# A minibinder against an Escherichia DUF669 protein

A phenylalanine next to a lysine, pairing an aromatic surface with a positive charge on one helix, marked the site studied on this DUF669 domain-containing protein from Escherichia. All structures and binding changes described here came from computation, and none was measured.

Target sequence: MLFTSFSGSLVSRIPGAVQGARFIEFSGESDDGRKIQYLSVCVQKNDGTENKFGASIIHAMMGCTGIGQLTQHMVSVSKYVAPEFHGKKIGLVLQKVLTTNRKTGADGYQMEIRIPFIAETGQTLKEKAEGKKPETVANMVSTLKDKDNRRKNVNPNHTDDPGYWQYGSDSF

Starting binder, 65 residues: MKNYIFSKAFLKAGKKYLKENGATTEDEIADTLEEFFKKKMGPNSSEKAFFYFLMMFAEEFDLDI

Predicted structure:
């Protein structure tokens, strides 16, 4: 249940565009055998413009794993991956985001990547660049709260969520 | 991998710029910080450096994005 950090291997998937928005989706297994699914990072908004925070998360993940560039590789008809992430060890701080299903009005949640870190050292990229000991991840995990997007009024012109979430379960 | 280092003074200047411009949504914050970054670093600033700045900014100020 208290799955607010992850250190392990990831597999990526690049689903087709959702109303113009583009995502990179991650699944993986932590070193202690826990599994995660449906970690989605929006990289292009539905108006075709870049999602800059999504891009910053992807670039931070690349920095934490030593990946210099990503490619898109077709593994079957209409199925694409970014193979550079496969087999790489990475740390992730995860946040539960409470949402409301737009079709049903039901409450649910998604897991989102809060910050990547270097699995081998526990450092964020900021800590590595500054030559500091790994402190940020532990502090964040101890204080991180669920993000409640259920009650906020949102501009109806903003990009929608990727069209999936989990109902009722905290298990990965 | 290139290491990017941004001083606390530089990060605080970015935060002040956000406040002066009234940026509140994630899109507003990202766009306003990109404007700030380009003003400080010049028109040939690295896109990669900006994305690292954005991530380190979020870490420094505990942005819930």
């Amino acid at each position: 249940m208290l799955f607010t950090s992850f250190s392990g291997s990831l597999v990526s998937r690049i689903p087709g565009a959702v109303q113009g928005a583009r995502f990179i989706e991650f699944s993986g297994e932590s070193d202690d055998g826990r599994k995660i699914q449906y970690l989605s990072v929006c990289v292009q908004k539905n108006d075709g413009t870049e999602n800059k925070f999504g891009a910053s998360i992807i670039h931070a993940m690349m920095g934490c794993t030593g990946i210099g560039q990503l490619t898109q590789h077709m593994v079957s008809v209409s199925k694409y991956v970014a193979p550079e992430f496969h087999g790489k060890k990475i740390g992730l701080v995860l946040q539960k985001v409470l949402t409301t299903n737009r079709k049903t009005g039901a409450d649910g949640y998604q897991m989102e990547i809060r910050i990547p870190f270097i699995a081998e050292t526990g450092q964020t990229l900021k800590e590595k660049a500054e030559g500091k000991k790994p402190e940020t991840v532990a502090n964040m995990v101890s204080t991180l709260k669920d993000k409640d997007n259920r009650r906020k009024n949102v501009n109806p012109n903003h990009t929608d969520d990727p069209g999936y979430w989990q109902y009722g379960s905290d298990s990965f | 991998m290139k290491n990017y280092i941004f001083s606390k003074a530089f990060l605080k200047a970015g935060k002040k710029y956000l406040k002066e411009n009234g940026a509140t949504t994630e899109d507003e914050i990202a766009d306003t910080l990109e404007e700030f970054f380009k003003k400080k670093m010049g028109p040939n600033s690295s896109e990669k450096a900006f994305f690292y700045f954005l991530m380190m900014f979020a870490e420094e100020f505990d942005l819930d994005i």

That pair, the target's K52 and F53, met the binder's second and third helices. The third also reached the target's I115, L125 and K126, while the binder's tail lay near R114 and K147. Each candidate was built on and compared with the incumbent, the best design up to that point.

## Binder position 51 and the target helix

The first candidate combined F to H at position 51 with E to Y at position 59, and a large loss of binding was predicted. The binder's F51 had lain against the target's E50, K52, A55, S56 and H59, while its E59 had hydrogen-bonded to T124 and T136. The variant could not be placed reliably, and neither substitution could be blamed individually.

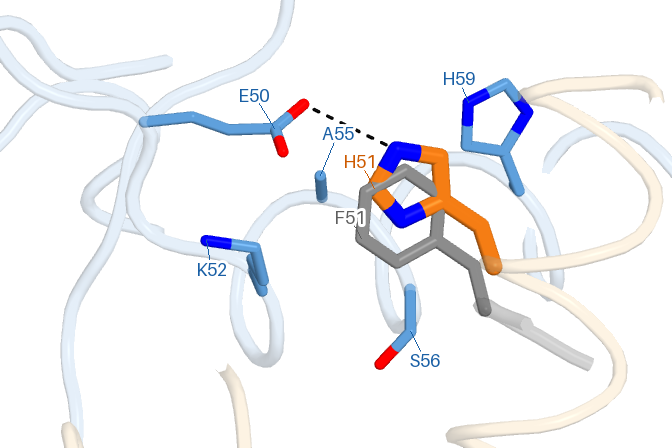
F to H at binder position 51 near target E50, K52, A55, S56 and H59, with the old side chain gray, the new one orange and target residues blue. The close-ups each come from a single predicted structure, whose polar contacts are dashed; the discussion ignores those that don't recur across predictions.

The modeled complex suggested that F to V at position 51, alone, greatly loosened binding. Valine still touched the target's S56 and H59 but no longer reached E50, K52 or A55, and binder E34 stopped packing against K52. New polar contacts from the tail did not compensate. A small branched side chain probably covered too little of this helix.

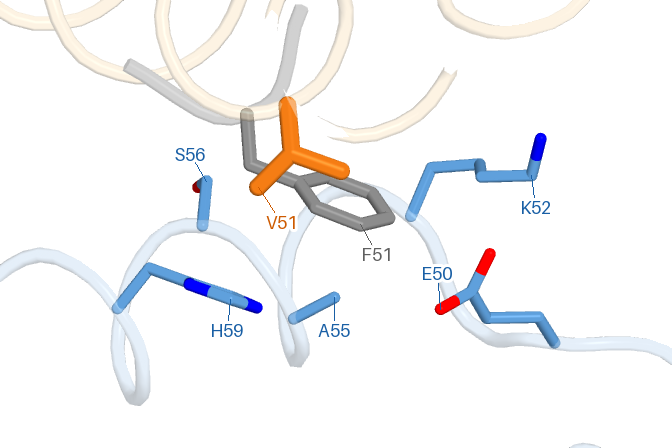
F to V at binder position 51, with target E50, K52, A55, S56 and H59.

Modeled next were E to Q at position 26 and F to Y at position 51, which together appeared to impair binding severely. Glutamine removed the charge behind binder E26's salt bridge to target K147, and tyrosine added a hydroxyl to the ring. With no dependable binding geometry, their effects could not be separated.

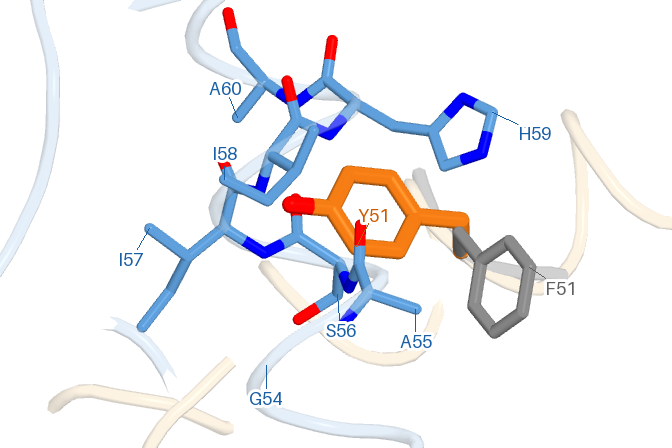
F to Y at binder position 51, overlaid on the earlier pose, with target residues G54 through A60.

## The binder's third helix and tail

In the candidate with E to L at position 59 and I to E at position 65, predicted recognition of the target was far poorer. Leucine could not make the glutamate's hydrogen bonds to target T124 and T136, and the other substitution put a charge where the binder had touched target F53. Either might have contributed, but the model settled on no clear complex.

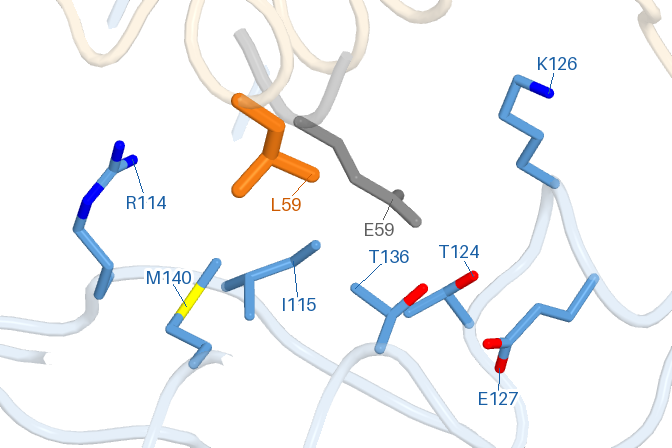
E to L at binder position 59, with target R114, I115, T124, K126, E127, T136 and M140.

With F to A at position 50 and Y to R at position 52, computed affinity fell sharply. These binder rings had rested on the target's K52 and L125, respectively. Removing both plausibly cost nonpolar packing, although the variant's placement was too uncertain to show it.

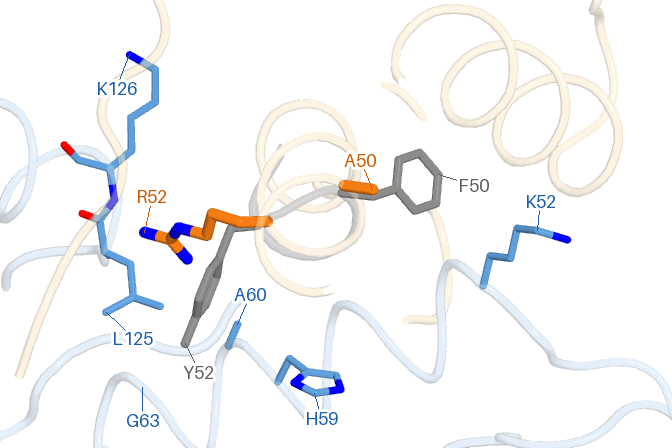
F to A at binder position 50 and Y to R at 52, overlaid on the earlier pose, with target K52, H59, A60, G63, L125 and K126.

Were the binder to take on M to L at position 56, the predicted result would be a loss of binding, milder than the preceding ones. Leucine lay against target K126 as methionine had, while the backbone hydrogen bond from binder I65 to target K147 disappeared. The local contacts offered no clear explanation.

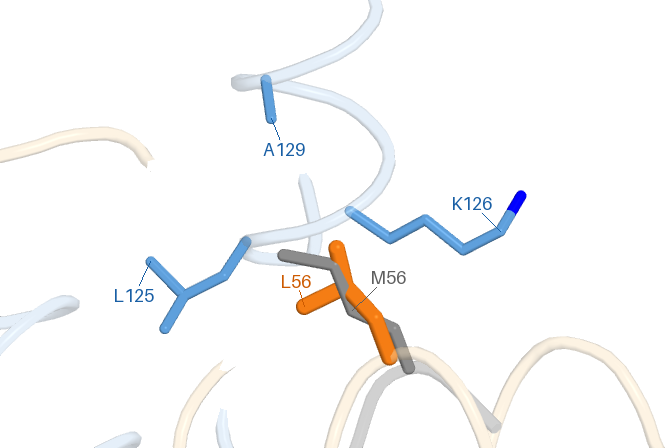
M to L at binder position 56, with target L125, K126 and A129.

According to the model, F to N at position 51 loosened binding substantially. Asparagine retained the target's A55, S56 and H59 but lost E50 and K52. As a smaller polar residue and a smaller nonpolar one had both fared badly alone, the position seemed to need the reach of a large ring.

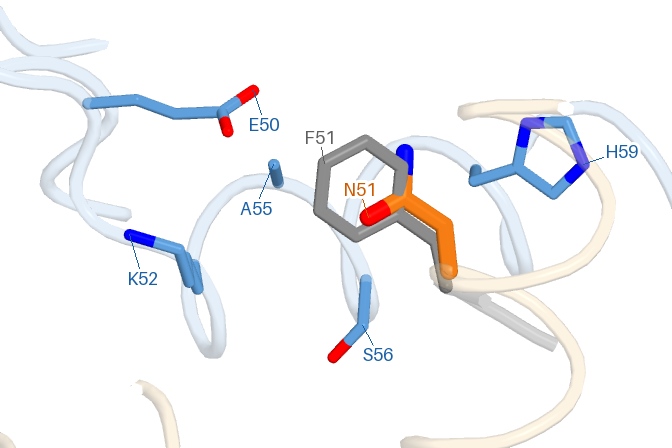
F to N at binder position 51, with target E50, K52, A55, S56 and H59.

Modeled together, M to W at position 55 and L to D at position 63 appeared to impair binding greatly. Methionine had touched the target's S56, I57 and A60; tryptophan gave up I57 and extended to P116, T124 and L125. Binder E59 lost its packing on K126 and its hydrogen bond to T136, perhaps crowded by the bulky ring. Position 63 also lost its backbone hydrogen bond to target R114, though binder A58 gained one, so the cause remained ambiguous.

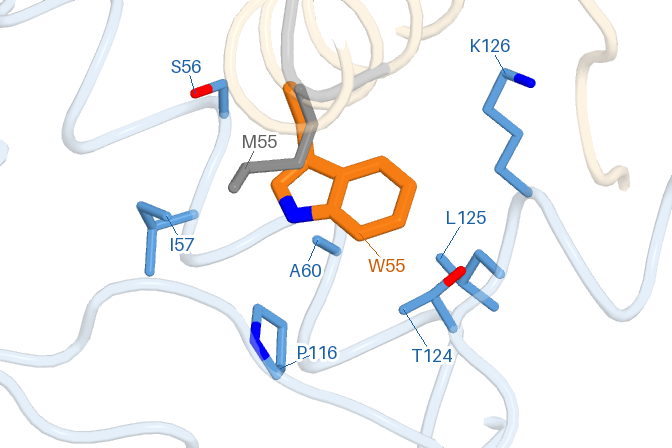
M to W at binder position 55, with target S56, I57, A60, P116, T124, L125 and K126.

## Around the target's K52, F53 and L125

For the variant with F to E at position 50, computed recognition was much poorer than the incumbent's. Although opposite in charge to target K52, the glutamate only grazed it, and the binder shifted. Binder F51 lost K52, L54 lost S56, and I65 lost its hydrogen bond to K147. The lysine's hydrocarbon stem apparently suited a ring here better than an acid.

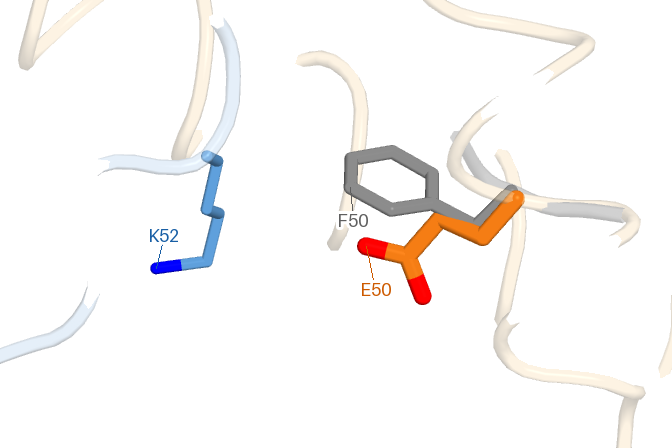
F to E at binder position 50, with target K52.

With F to Y at position 51 and L to I at position 54, predicted affinity dropped steeply. Binder L54 had fitted against the target's K52, F53 and S56. Isoleucine branches nearer the backbone and might have spoiled that fit, but no trustworthy complex emerged and neither substitution was tested alone.

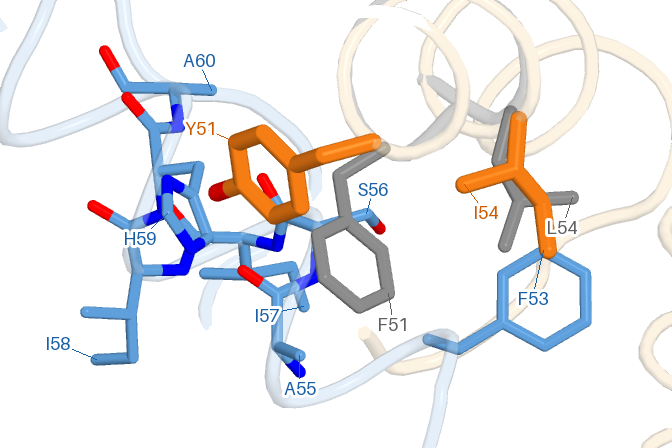
F to Y at binder position 51 and L to I at 54, overlaid on the earlier pose, with target F53 and A55 through A60.

Taking on D to I at position 27 and L to Q at position 54 would, by prediction, cost the binder heavily. The first substitution removed the acid paired with target K45, and the second put a polar amide beside target F53. Both were plausible liabilities, but the binder's position was left unresolved.

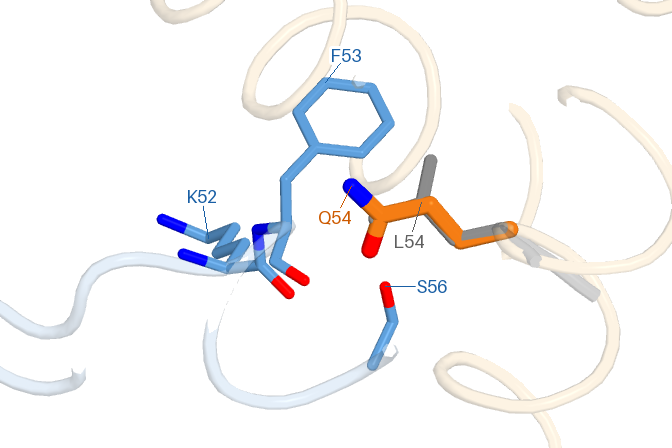
L to Q at binder position 54, overlaid on the earlier pose, with target K52, F53 and S56.

The calculation suggested that E to Q at position 26 with Y to F at position 52 weakened binding greatly. The binder again lost the charge that had paired with target K147, along with the hydroxyl of the ring touching L125. No reliable arrangement was found, so contacts could not explain the cost of such modest substitutions.

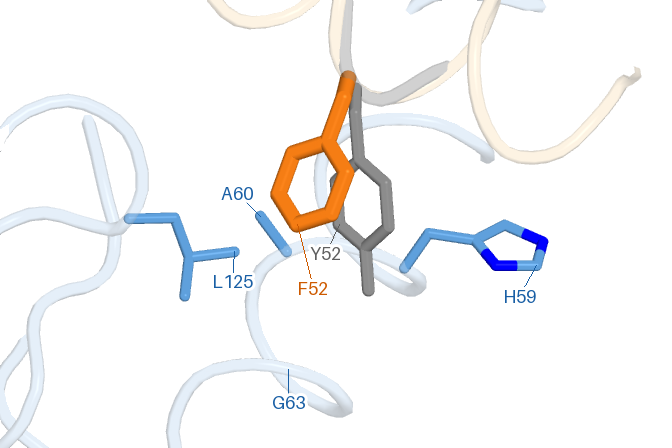
Y to F at binder position 52, overlaid on the earlier pose, with target H59, A60, G63 and L125.

## From the target's E50 to K126

The next candidate paired F to Y at position 51 with M to H at position 55, and it appeared to enhance binding in the model. Binder Y51 kept the ring's contacts with the target's E50, A55, S56 and H59, lost K52, and added a hydrogen bond to E50. Binder H55 kept A60 and exchanged S56 and I57 for I115 and P116. The tail's backbone hydrogen bond to target K147 was lost.

Tyrosine had fared poorly with other partners and histidine was never tried alone, so the credit belonged to the pair. Both were carried forward in the new incumbent.

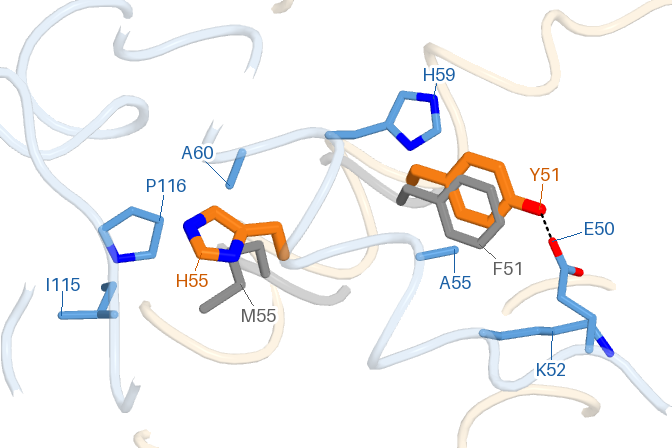
F to Y at binder position 51 and M to H at 55, with target E50, K52, A55, H59, A60, I115 and P116.

In the variant with E to Q at position 26 and M to Q at position 56, modeled recognition was far poorer than in this incumbent. Binder residue 26, by now resting on target F53, kept that contact. Q56 retained K126 but lost the methionine's contact with L125, while binder E59 lost its hydrogen bond to T136 and E60 its packing on K126. Weaker nonpolar packing was a possible cause, though every candidate containing Q26 had also done badly.

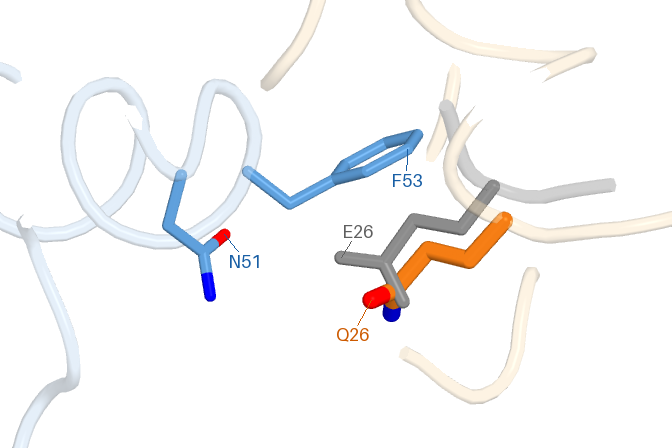
E to Q at binder position 26, with target N51 and F53.

With E to D at position 60, expected affinity fell markedly. The aspartate still packed against target K126 and formed the salt bridge, and binder L63 gained contact with F53. However, binder M56 lost L125 and E59 lost its hydrogen bond to T136. Holding the lysine with a shorter side chain may have pulled these neighbors out of place.

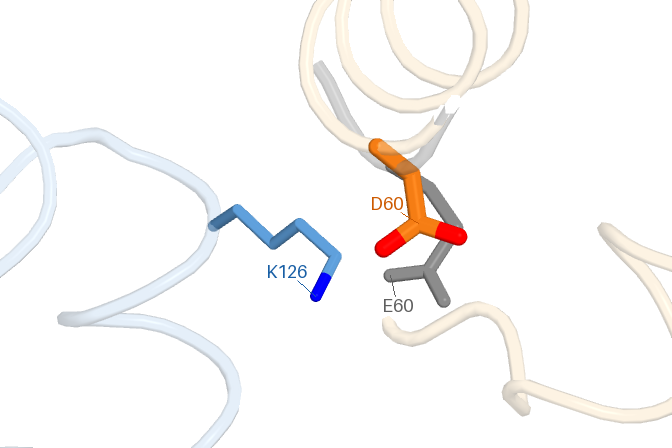
E to D at binder position 60, with target K126.

Were the binder to adopt L to Q at position 54 and H to L at position 55, the computed result would be a major loss of binding. This again put an amide beside target F53, and it removed the ring lying against A60, I115 and P116. The complex was too uncertain to apportion the effect.

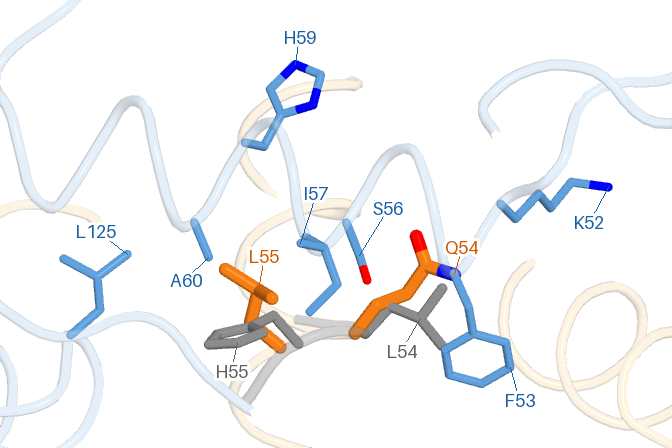
L to Q at binder position 54 and H to L at 55, overlaid on the earlier pose, with target K52, F53, S56, I57, H59, A60 and L125.

The modeled complex indicated that E to H at position 59 loosened binding considerably. Histidine still touched the target's I115, K126 and T136 but formed neither hydrogen bond to the threonines. Binder H55 also lost P116, and E60 its packing on K126. The glutamate's hydrogen bonds apparently outweighed its closeness to the like-charged target E127, consistent with the earlier candidates bearing tyrosine or leucine here.

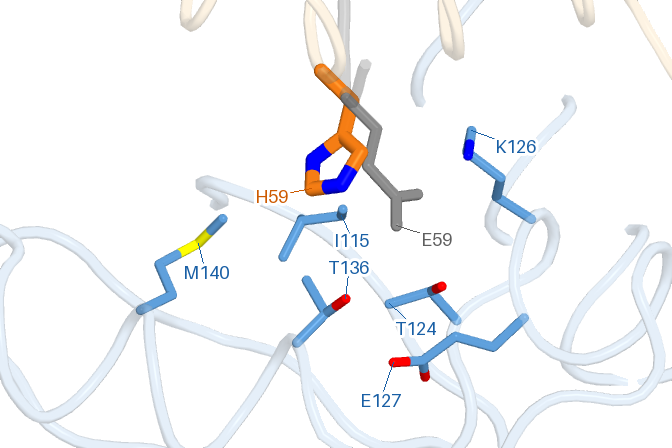
E to H at binder position 59, with target I115, T124, K126, E127, T136 and M140.

## The binder's N-terminal loop

Modeled on its own, I to V at position 5 appeared to enhance binding. Valine, one carbon smaller, touched target A129 just as isoleucine had, so the contacts did not account for the gain. The substitution was carried forward.

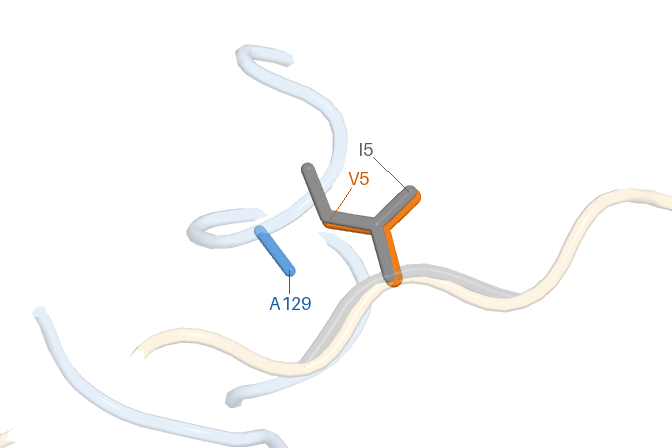
I to V at binder position 5, with target A129.

## What the target wants from a binder

The best design carried V5, Y51 and H55. It was predicted to bind far better than the starting design, with a confidently modeled interface.

Final sequence: MKNYVFSKAFLKAGKKYLKENGATTEDEIADTLEEFFKKKMGPNSSEKAFYYFLHMFAEEFDLDI

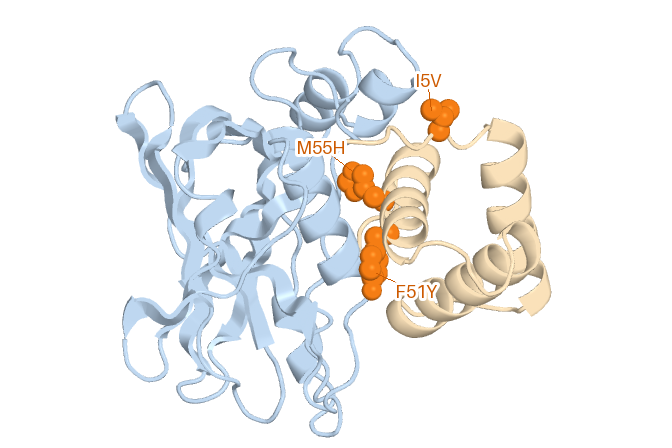
The final complex, with the target pale blue, the binder pale orange and side chains differing from the start as orange spheres.

The predictions favored an interface carried by the binder's third helix. Position 51 needed a large aromatic ring along the target's A55, S56 and H59, best as a tyrosine bonded to E50 and paired with histidine at 55 against I115 and P116. Phenylalanine at 50 suited target K52, and methionine at 56 suited L125 and K126. Y52 and L54 were also retained, though tested only in combinations. At the edge, valine at 5 was preferred to isoleucine.

The favored polar contacts came from acids. Binder E59 hydrogen-bonded to the target's T124 and T136, and E60 paired with K126. Further salt bridges, not tested singly, joined binder D27 to target K45, D31 and E34 to K52, D62 to R114 and D64 to K147.

The predictions argued against small residues at 51, an acid at 50, leucine at 56, replacing E59 and shortening E60. Glutamine at 26 or 54 was suspect, although never isolated. Even substitutions that preserved charge or nonpolar character could be costly in the models, so length and shape appeared to matter alongside chemistry.